# Shaping an antibody interface against a DUF1801 protein

The target is a DUF1801 domain-containing protein from Chitinophagaceae, and the sequence used may be just one domain of it. Its site spans several strands, a short helical stretch and neighbouring loops, which mix aromatic, aliphatic and charged side chains.

Target sequence: MAKLTQEDLLNIFNELKKIISPYRKGNMHPRIDIQGKYDLWAEKEVEVEGRKMDAVYFCGLIIQSSYVGFYFMPVYARPEMKAELAPELVKCLKGKSCFHMKTADKEMMKHVKDAMKKGYDMYKKMGWY

Starting antibody Fv: VH: QVQLQQWGAGLLKPSETLSLTCGVYGESLRGYIWSWVRQPPGKRLEWIGEINQRIPPKYHPSLKSRVTISLDMSKNQFSLNLTSVTAADTAVYFCARDGEEFEDALDPWGQGTLVTVSS VL: DIQMTQSPSFVSASVGDRVTITCRASQGGEYPFAWYQQKPGKAPKLVIYAHDERASGVPSRFSGSGSGTEFTLTISSLQPEDFATYYCQHYDEYPSFGQGTKLEIK

Predicted starting complex, target first:
Amino acid sequence: MAKLTQEDLLNIFNELKKIISPYRKGNMHPRIDIQGKYDLWAEKEVEVEGRKMDAVYFCGLIIQSSYVGFYFMPVYARPEMKAELAPELVKCLKGKSCFHMKTADKEMMKHVKDAMKKGYDMYKKMGWY
Amino acid sequence: QVQLQQWGAGLLKPSETLSLTCGVYGESLRGYIWSWVRQPPGKRLEWIGEINQRIPPKYHPSLKSRVTISLDMSKNQFSLNLTSVTAADTAVYFCARDGEEFEDALDPWGQGTLVTVSS
Amino acid sequence: DIQMTQSPSFVSASVGDRVTITCRASQGGEYPFAWYQQKPGKAPKLVIYAHDERASGVPSRFSGSGSGTEFTLTISSLQPEDFATYYCQHYDEYPSFGQGTKLEIK
């Protein structure tokens, strides 16, 4: 497998950001928006089991050394969501919430779009948005 | 270099509450997941739960009714409370860091605290 | 809950030997395995994460491999400092640990 260049990683980051950034609406806001790092937080106070949180993290993008990290908290919060996502995307999941993105091909970006909609709907249903 | 240091009482009577604190030195709590793991004598490691600044904490289902993990951002510490202890809760308790890039891998670990629940 | 089974539970080996420890998860995740080394009275130390990535400062004689529900840790040429108990970790919904493999000097 060929090593990804920094230019390749920046391209993947930018394509993912195009998919993610439209969710910057309502209570959903970035706290980081710089080259190579972007995120979205649900800026809504949430209380769970007596614990108060002033915002809930939704997702983020960080350029790493050999991949773009797509941190997608819905799969961490509700692991059963993995069964609803495309298998090709699930193969990129390398932990609790981090998809290691190594391509910006159109089919993978379509899978990310689908995941984003499902995650957003889940946050809304849980009262986290 | 990041280091985790733990403290708290190591000898409890049945029905008391176990309370441990983990101090984090050399980096901020922000950006990481912070976990508690225990090891009963001669047995395997058991994950207790974890907490982060981003979403509500997660706990092992078998302990959820008795466990609380908390962050204190001002002191750069996190804590474990386990209520209604019994002899089955006797173990070495460890705190550990779980990083964003290394999700599901714990590094570094605290030094461990032996907690003994007497009869 | 995921059941993790390590084999063997015990290895007696000499310095210079090649040792392989296997870990099997009771049900499938494609998600990362980690391996920890623990010496008596000490906290575990991360050796391998993400299936096959060595943690910082871990010698190249340690390697990880595997897929699906079965993963291995290999020490290619055993050194005196490698005698310890080794635990695998797998995550699907919660971290689960194997029962341990004690590696002793023959």

Numbering runs sequentially along each chain rather than following an antibody scheme. Every structure and binding outcome here comes from computation, not from experiment. Each candidate is compared with the parent, the best design so far.

## Around target Tyr76 and Lys96

The first candidate carries heavy I33R/E50L/D104E, and computed binding goes down. In the parent, heavy Ile33 rests on target Tyr76, heavy Glu50 hydrogen-bonds to it, and heavy Glu50 and Asp104 both form salt bridges with target Lys96. The candidate has no reliable pose. Removing an acid and adding a base near this lysine may hurt, but no substitution is tested alone.

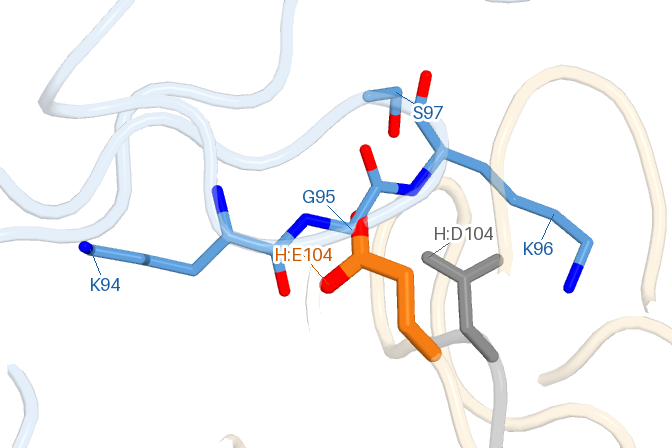
Heavy D104E, overlaid on the parent's pose near target Lys94 to Ser97, with the old side chain gray, the new one orange and target residues blue. Each close-up shows one of several predicted models, with close polar atoms joined by dashes; some don't hold up in repeat predictions, and the text doesn't count them.

Heavy K58W lowers computed binding. Heavy Lys58 lies against target Tyr76 and hydrogen-bonds to its backbone, whereas the tryptophan candidate cannot be placed with confidence. A rigid ring probably cannot copy the lysine's flexible reach.

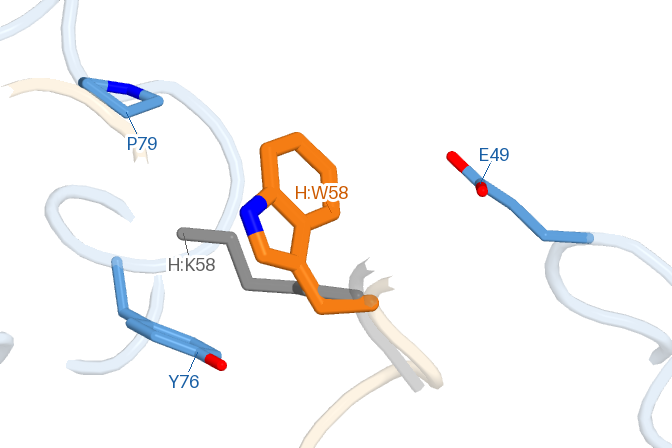
Heavy K58W beside target Glu49, Tyr76 and Pro79.

With heavy F102E/D104P, computed binding goes up. Heavy Phe102 has no steady contact, while the glutamate accepts hydrogen bonds from target Tyr67 and Tyr71. Heavy Pro104 gives up the salt bridge to target Lys96 but still packs against it and Gly95. Either the new bonds or a stiffer CDR-H3 could account for the gain. This candidate becomes the parent.

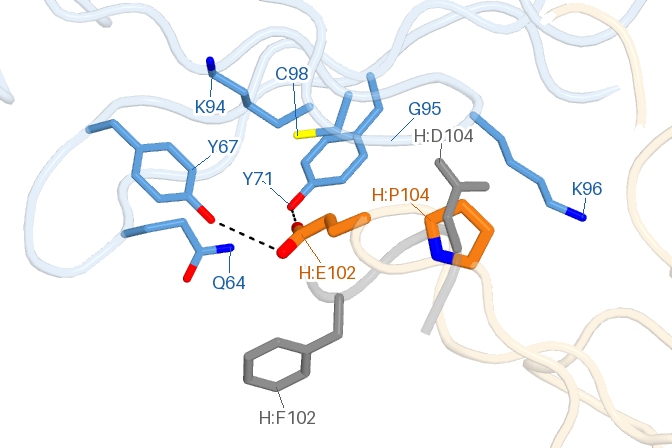
Heavy F102E/D104P with target Tyr67, Tyr71, Gly95 and Lys96.

Heavy D98R sends computed binding sharply down. Heavy Asp98 forms a salt bridge with target Lys96, and no dependable pose emerges with arginine. The likely cause is that a longer, positive side chain now faces a positive partner.

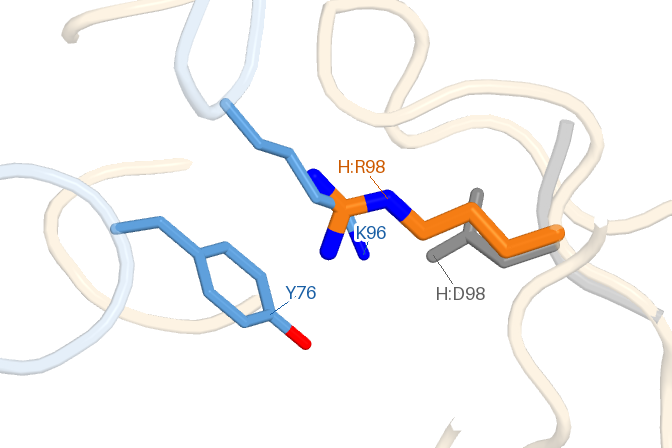
Heavy D98R, overlaid on the parent's pose near target Tyr76 and Lys96.

Computed binding falls with heavy I33V/K58Y, and the pose becomes uncertain. Valine shortens heavy Ile33, which touches target Tyr76 and Lys96, while tyrosine replaces the lysine that bonds to the Tyr76 backbone. The effects cannot be separated, although the result agrees with heavy K58W.

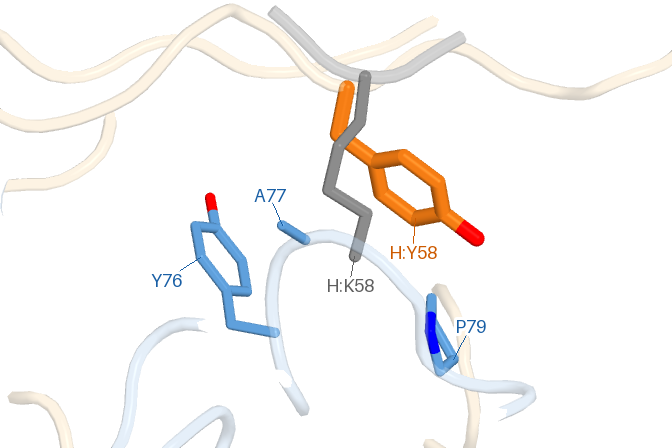
Heavy K58Y beside target Tyr76, Ala77 and Pro79.

## The tip of CDR-H2

Heavy I55W leaves computed binding about level. Heavy Ile55 sits on target Val56, Met73 and Tyr76, and tryptophan extends this to Val48, Ala77, Tyr123 and Trp128. However, heavy Arg54 loses its backbone hydrogen bond to target Tyr57, and heavy Pro56 leaves target Trp128. The extra bulk seems to gain contacts at its neighbours' expense, and isoleucine stays.

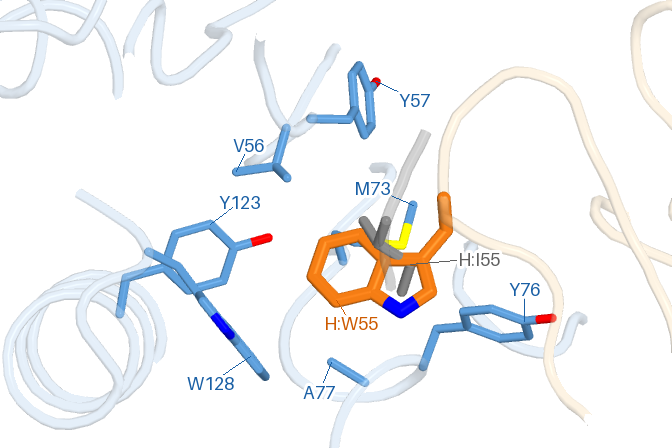
Heavy I55W among target Val56, Met73, Tyr76, Tyr123 and Trp128.

For heavy R54E/P56E with light Y91F, computed binding drops steeply, leaving no trustworthy pose. In the parent, heavy Arg54 lies on target Trp41 and Tyr57, heavy Pro56 on target Val48, Met53, Val56 and Trp128, and light Tyr91 on target Lys96. Putting a charge into the proline's hydrophobic surroundings is plausibly costly, though it is only one of three changes.

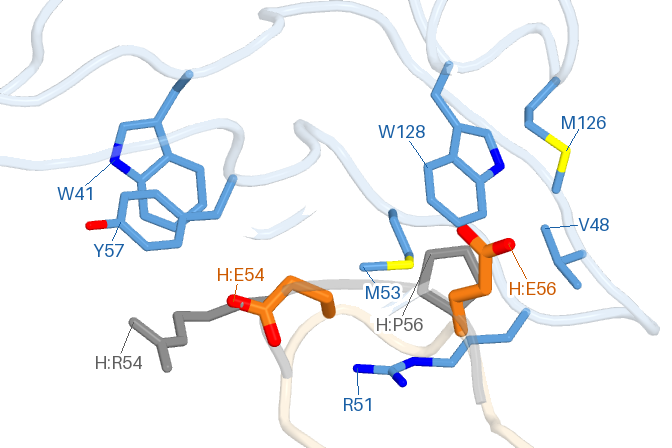
Heavy R54E/P56E, overlaid on the parent's pose near target Trp41, Val48, Met53, Tyr57 and Trp128.

## The flanks of CDR-H3 and CDR-L1

Heavy E101F/E102Y makes little difference to computed binding. Heavy Glu101 makes a backbone hydrogen bond with target Lys96, and heavy Glu102 bonds to target Tyr67 and Tyr71. The replacement rings merely graze target Tyr71 and Gln64, respectively. Those parental bonds therefore appear dispensable, and the parent stands.

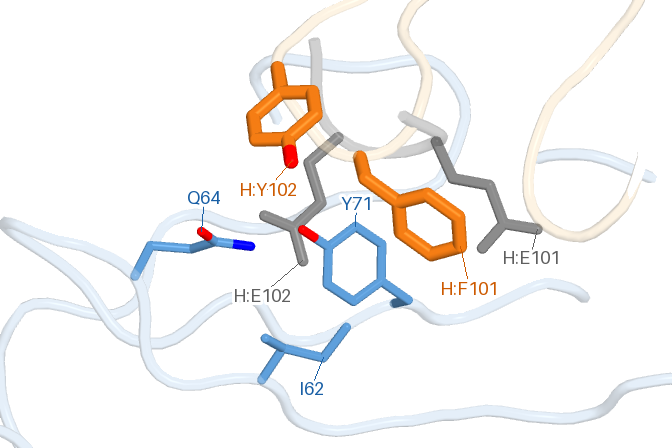
Heavy E101F/E102Y near target Ile62, Gln64 and Tyr71, with the parent overlaid on the candidate's pose.

After light Y31L, computed binding is essentially unchanged. The tyrosine only brushes target Lys82, and leucine makes similarly faint contact with target Lys82, Leu93, Lys94 and Gly95. Neither seems to contribute much in this parent, which keeps its tyrosine.

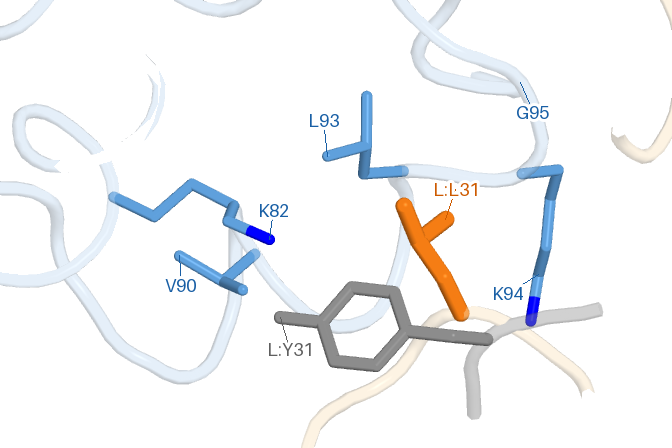
Light Y31L near target Lys82, Leu93, Lys94 and Gly95.

## The heavy loops around target Met73

Heavy R54K raises computed binding. Lysine keeps the backbone hydrogen bond and packing with target Tyr57, but touches target Met73 in place of Trp41. Heavy Glu100 also gains backbone bonds to target Lys96 and Ser97. The slimmer side chain may let both loops settle while preserving the positive charge, and it is carried forward.

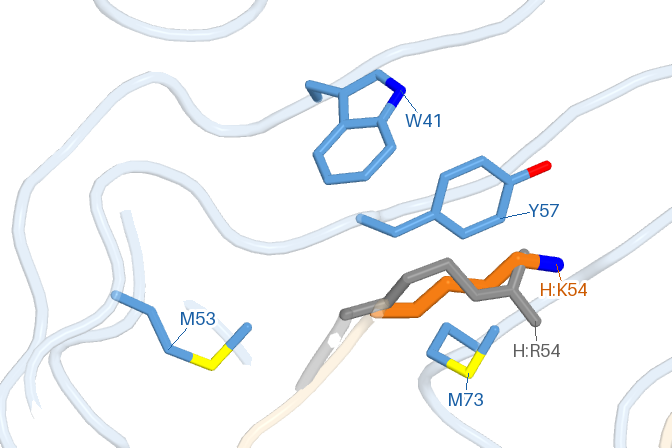
Heavy R54K with target Trp41, Met53, Tyr57 and Met73.

At the same position, heavy K54E brings a large fall in computed binding. Glutamate retains the backbone bond to target Tyr57 and trades Met73 for Trp41, much as arginine does, so these contacts hardly explain the size of the loss. Since both bases fare better than the acid, charge is the likelier reason.

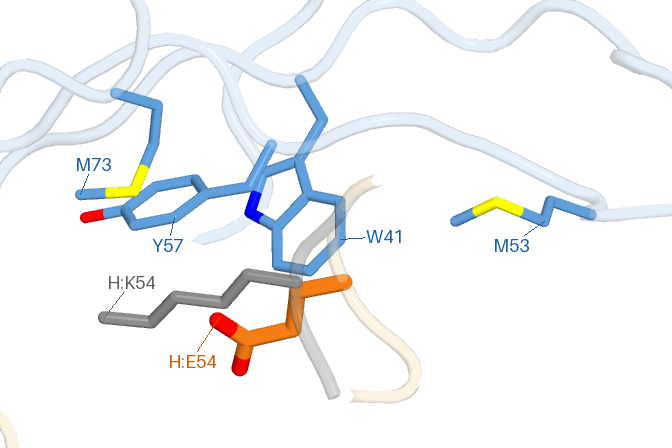
Heavy K54E with target Trp41, Met53, Tyr57 and Met73.

Computed binding rises with heavy E100L. Leucine preserves the glutamate's backbone hydrogen bonds to target Lys96 and Ser97 and adds packing against target Met73, Tyr76 and Ser97. A nonpolar side chain probably suits the methionine and aromatic ring better than a carboxylate, which is costly to strip of water. This is the new parent.

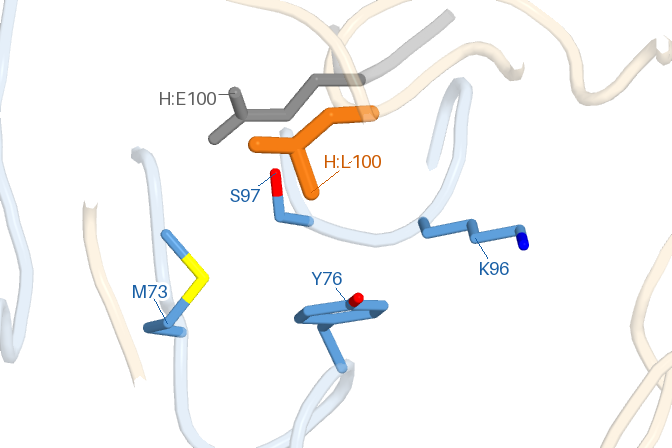
Heavy E100L among target Met73, Tyr76, Lys96 and Ser97.

Heavy P56F cuts computed binding heavily. Like proline, phenylalanine touches target Val48, Val56 and Trp128, but it exchanges Met53 for Ala77. Nearby, heavy Lys54 loses target Met73, heavy Ile55 loses target Ala77, and heavy Asn52 loses a hydrogen bond to target Tyr76. Hydrophobicity alone is apparently insufficient, and proline's compact ring may hold the loop in shape.

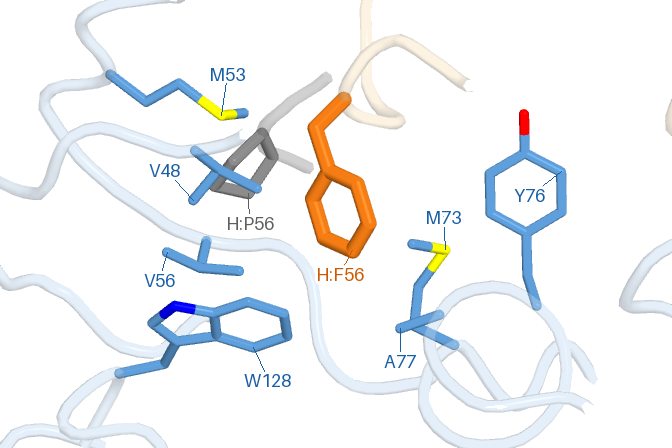
Heavy P56F near target Val48, Met53, Val56, Ala77 and Trp128.

## Along the target's Pro79 helix and Lys94 loop

Combining heavy E103D with light E30D/Y91W moves computed binding up. Heavy Glu103 scarcely reaches target Lys94 and Gly95, whereas aspartate forms a salt bridge with Lys94. Light Glu30 packs against target Lys82, while light Asp30 rests on target Pro79 and bonds to Lys82 through its own backbone. Light Trp91, like the tyrosine, lies on target Lys96. The shorter acids may be better placed, but the credit cannot be divided, and all three substitutions are kept.

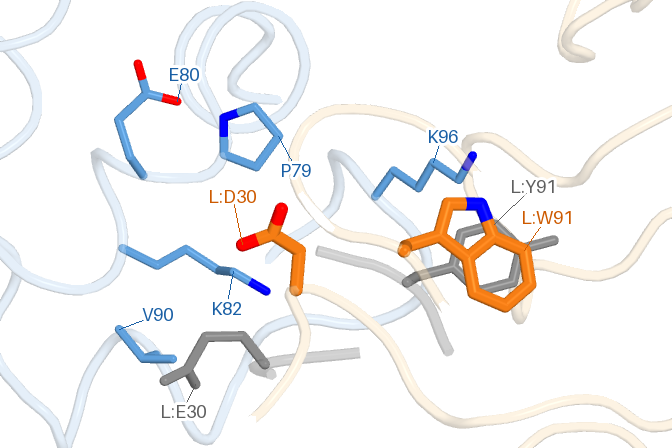
Light E30D/Y91W near target Pro79, Glu80, Lys82 and Lys96.

Under heavy G99R, computed binding declines. Glycine and arginine both make only marginal contact with target Lys96, so the contacts offer no explanation. The loop may need glycine's flexibility, or a positive charge may be unwelcome near that lysine.

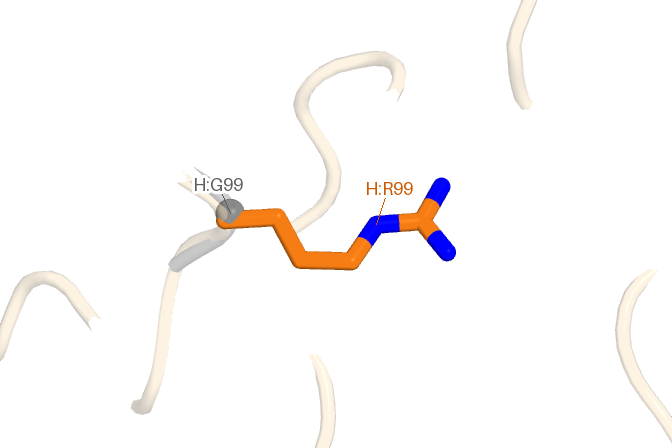
Heavy G99R, with no target residue close enough to be drawn.

Heavy I51G with light E93R improves computed binding. Heavy position 51 has no steady target contact before or after. Light Glu93 has none either, and arginine just grazes target Pro79 and Glu80. Meanwhile, heavy Asn52 loses its bond to target Tyr76 and light Trp91 leaves target Lys96. A better charge match with target Glu80 is possible, but the contacts do not establish a cause. Both substitutions are retained.

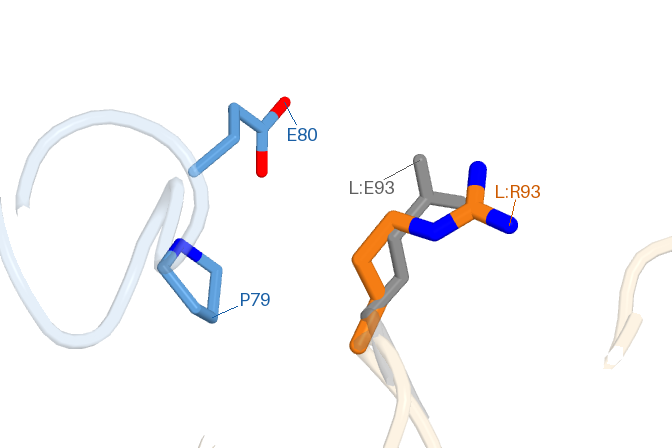
Light E93R beside target Pro79 and Glu80.

## What the target asks of a binder

That last candidate is the best overall, with computed binding far above the start and a confidently predicted interface. It carries heavy I51G/R54K/E100L/F102E/E103D/D104P and light E30D/Y91W/E93R.

Final design: VH: QVQLQQWGAGLLKPSETLSLTCGVYGESLRGYIWSWVRQPPGKRLEWIGEGNQKIPPKYHPSLKSRVTISLDMSKNQFSLNLTSVTAADTAVYFCARDGLEEDPALDPWGQGTLVTVSS VL: DIQMTQSPSFVSASVGDRVTITCRASQGGDYPFAWYQQKPGKAPKLVIYAHDERASGVPSRFSGSGSGTEFTLTISSLQPEDFATYYCQHWDRYPSFGQGTKLEIK

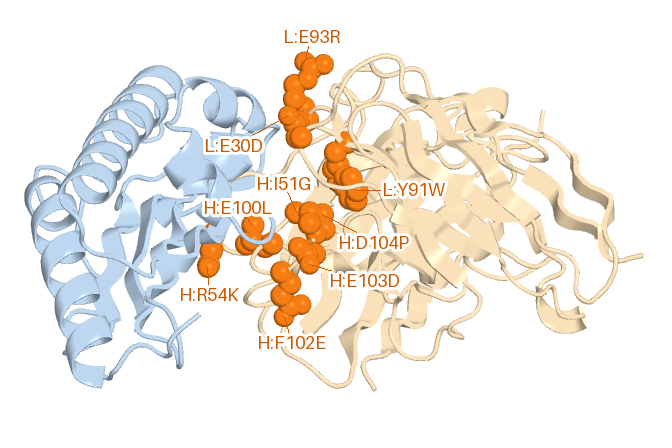
The final complex, with the target pale blue, the binder pale orange and side chains that differ from the start as orange spheres.

The predictions favor nonpolar cover over target Met73 and Tyr76, supplied by heavy Ile55 and Leu100, with heavy Ile33 also on Tyr76. Heavy Glu50 and Lys58 add hydrogen bonds to that tyrosine. Compact heavy Pro56 suits the patch of target Val48, Met53, Val56 and Trp128. Backbone bonds anchor heavy position 54 to target Tyr57 and heavy position 100 to target Lys96 and Ser97.

For charge, they favor an acid at heavy 98 facing target Lys96 and a base, preferably lysine, at heavy 54. Heavy Asp103 against target Lys94 and light Arg93 near target Glu80 fit the same pattern of complementary charge, though neither is tested alone. Heavy 101 and 102 and light 31 appear more tolerant.

The substitutions to avoid, by these predictions, are arginine at heavy 98 or 99, glutamate at heavy 54, and aromatic rings at heavy 56 or 58.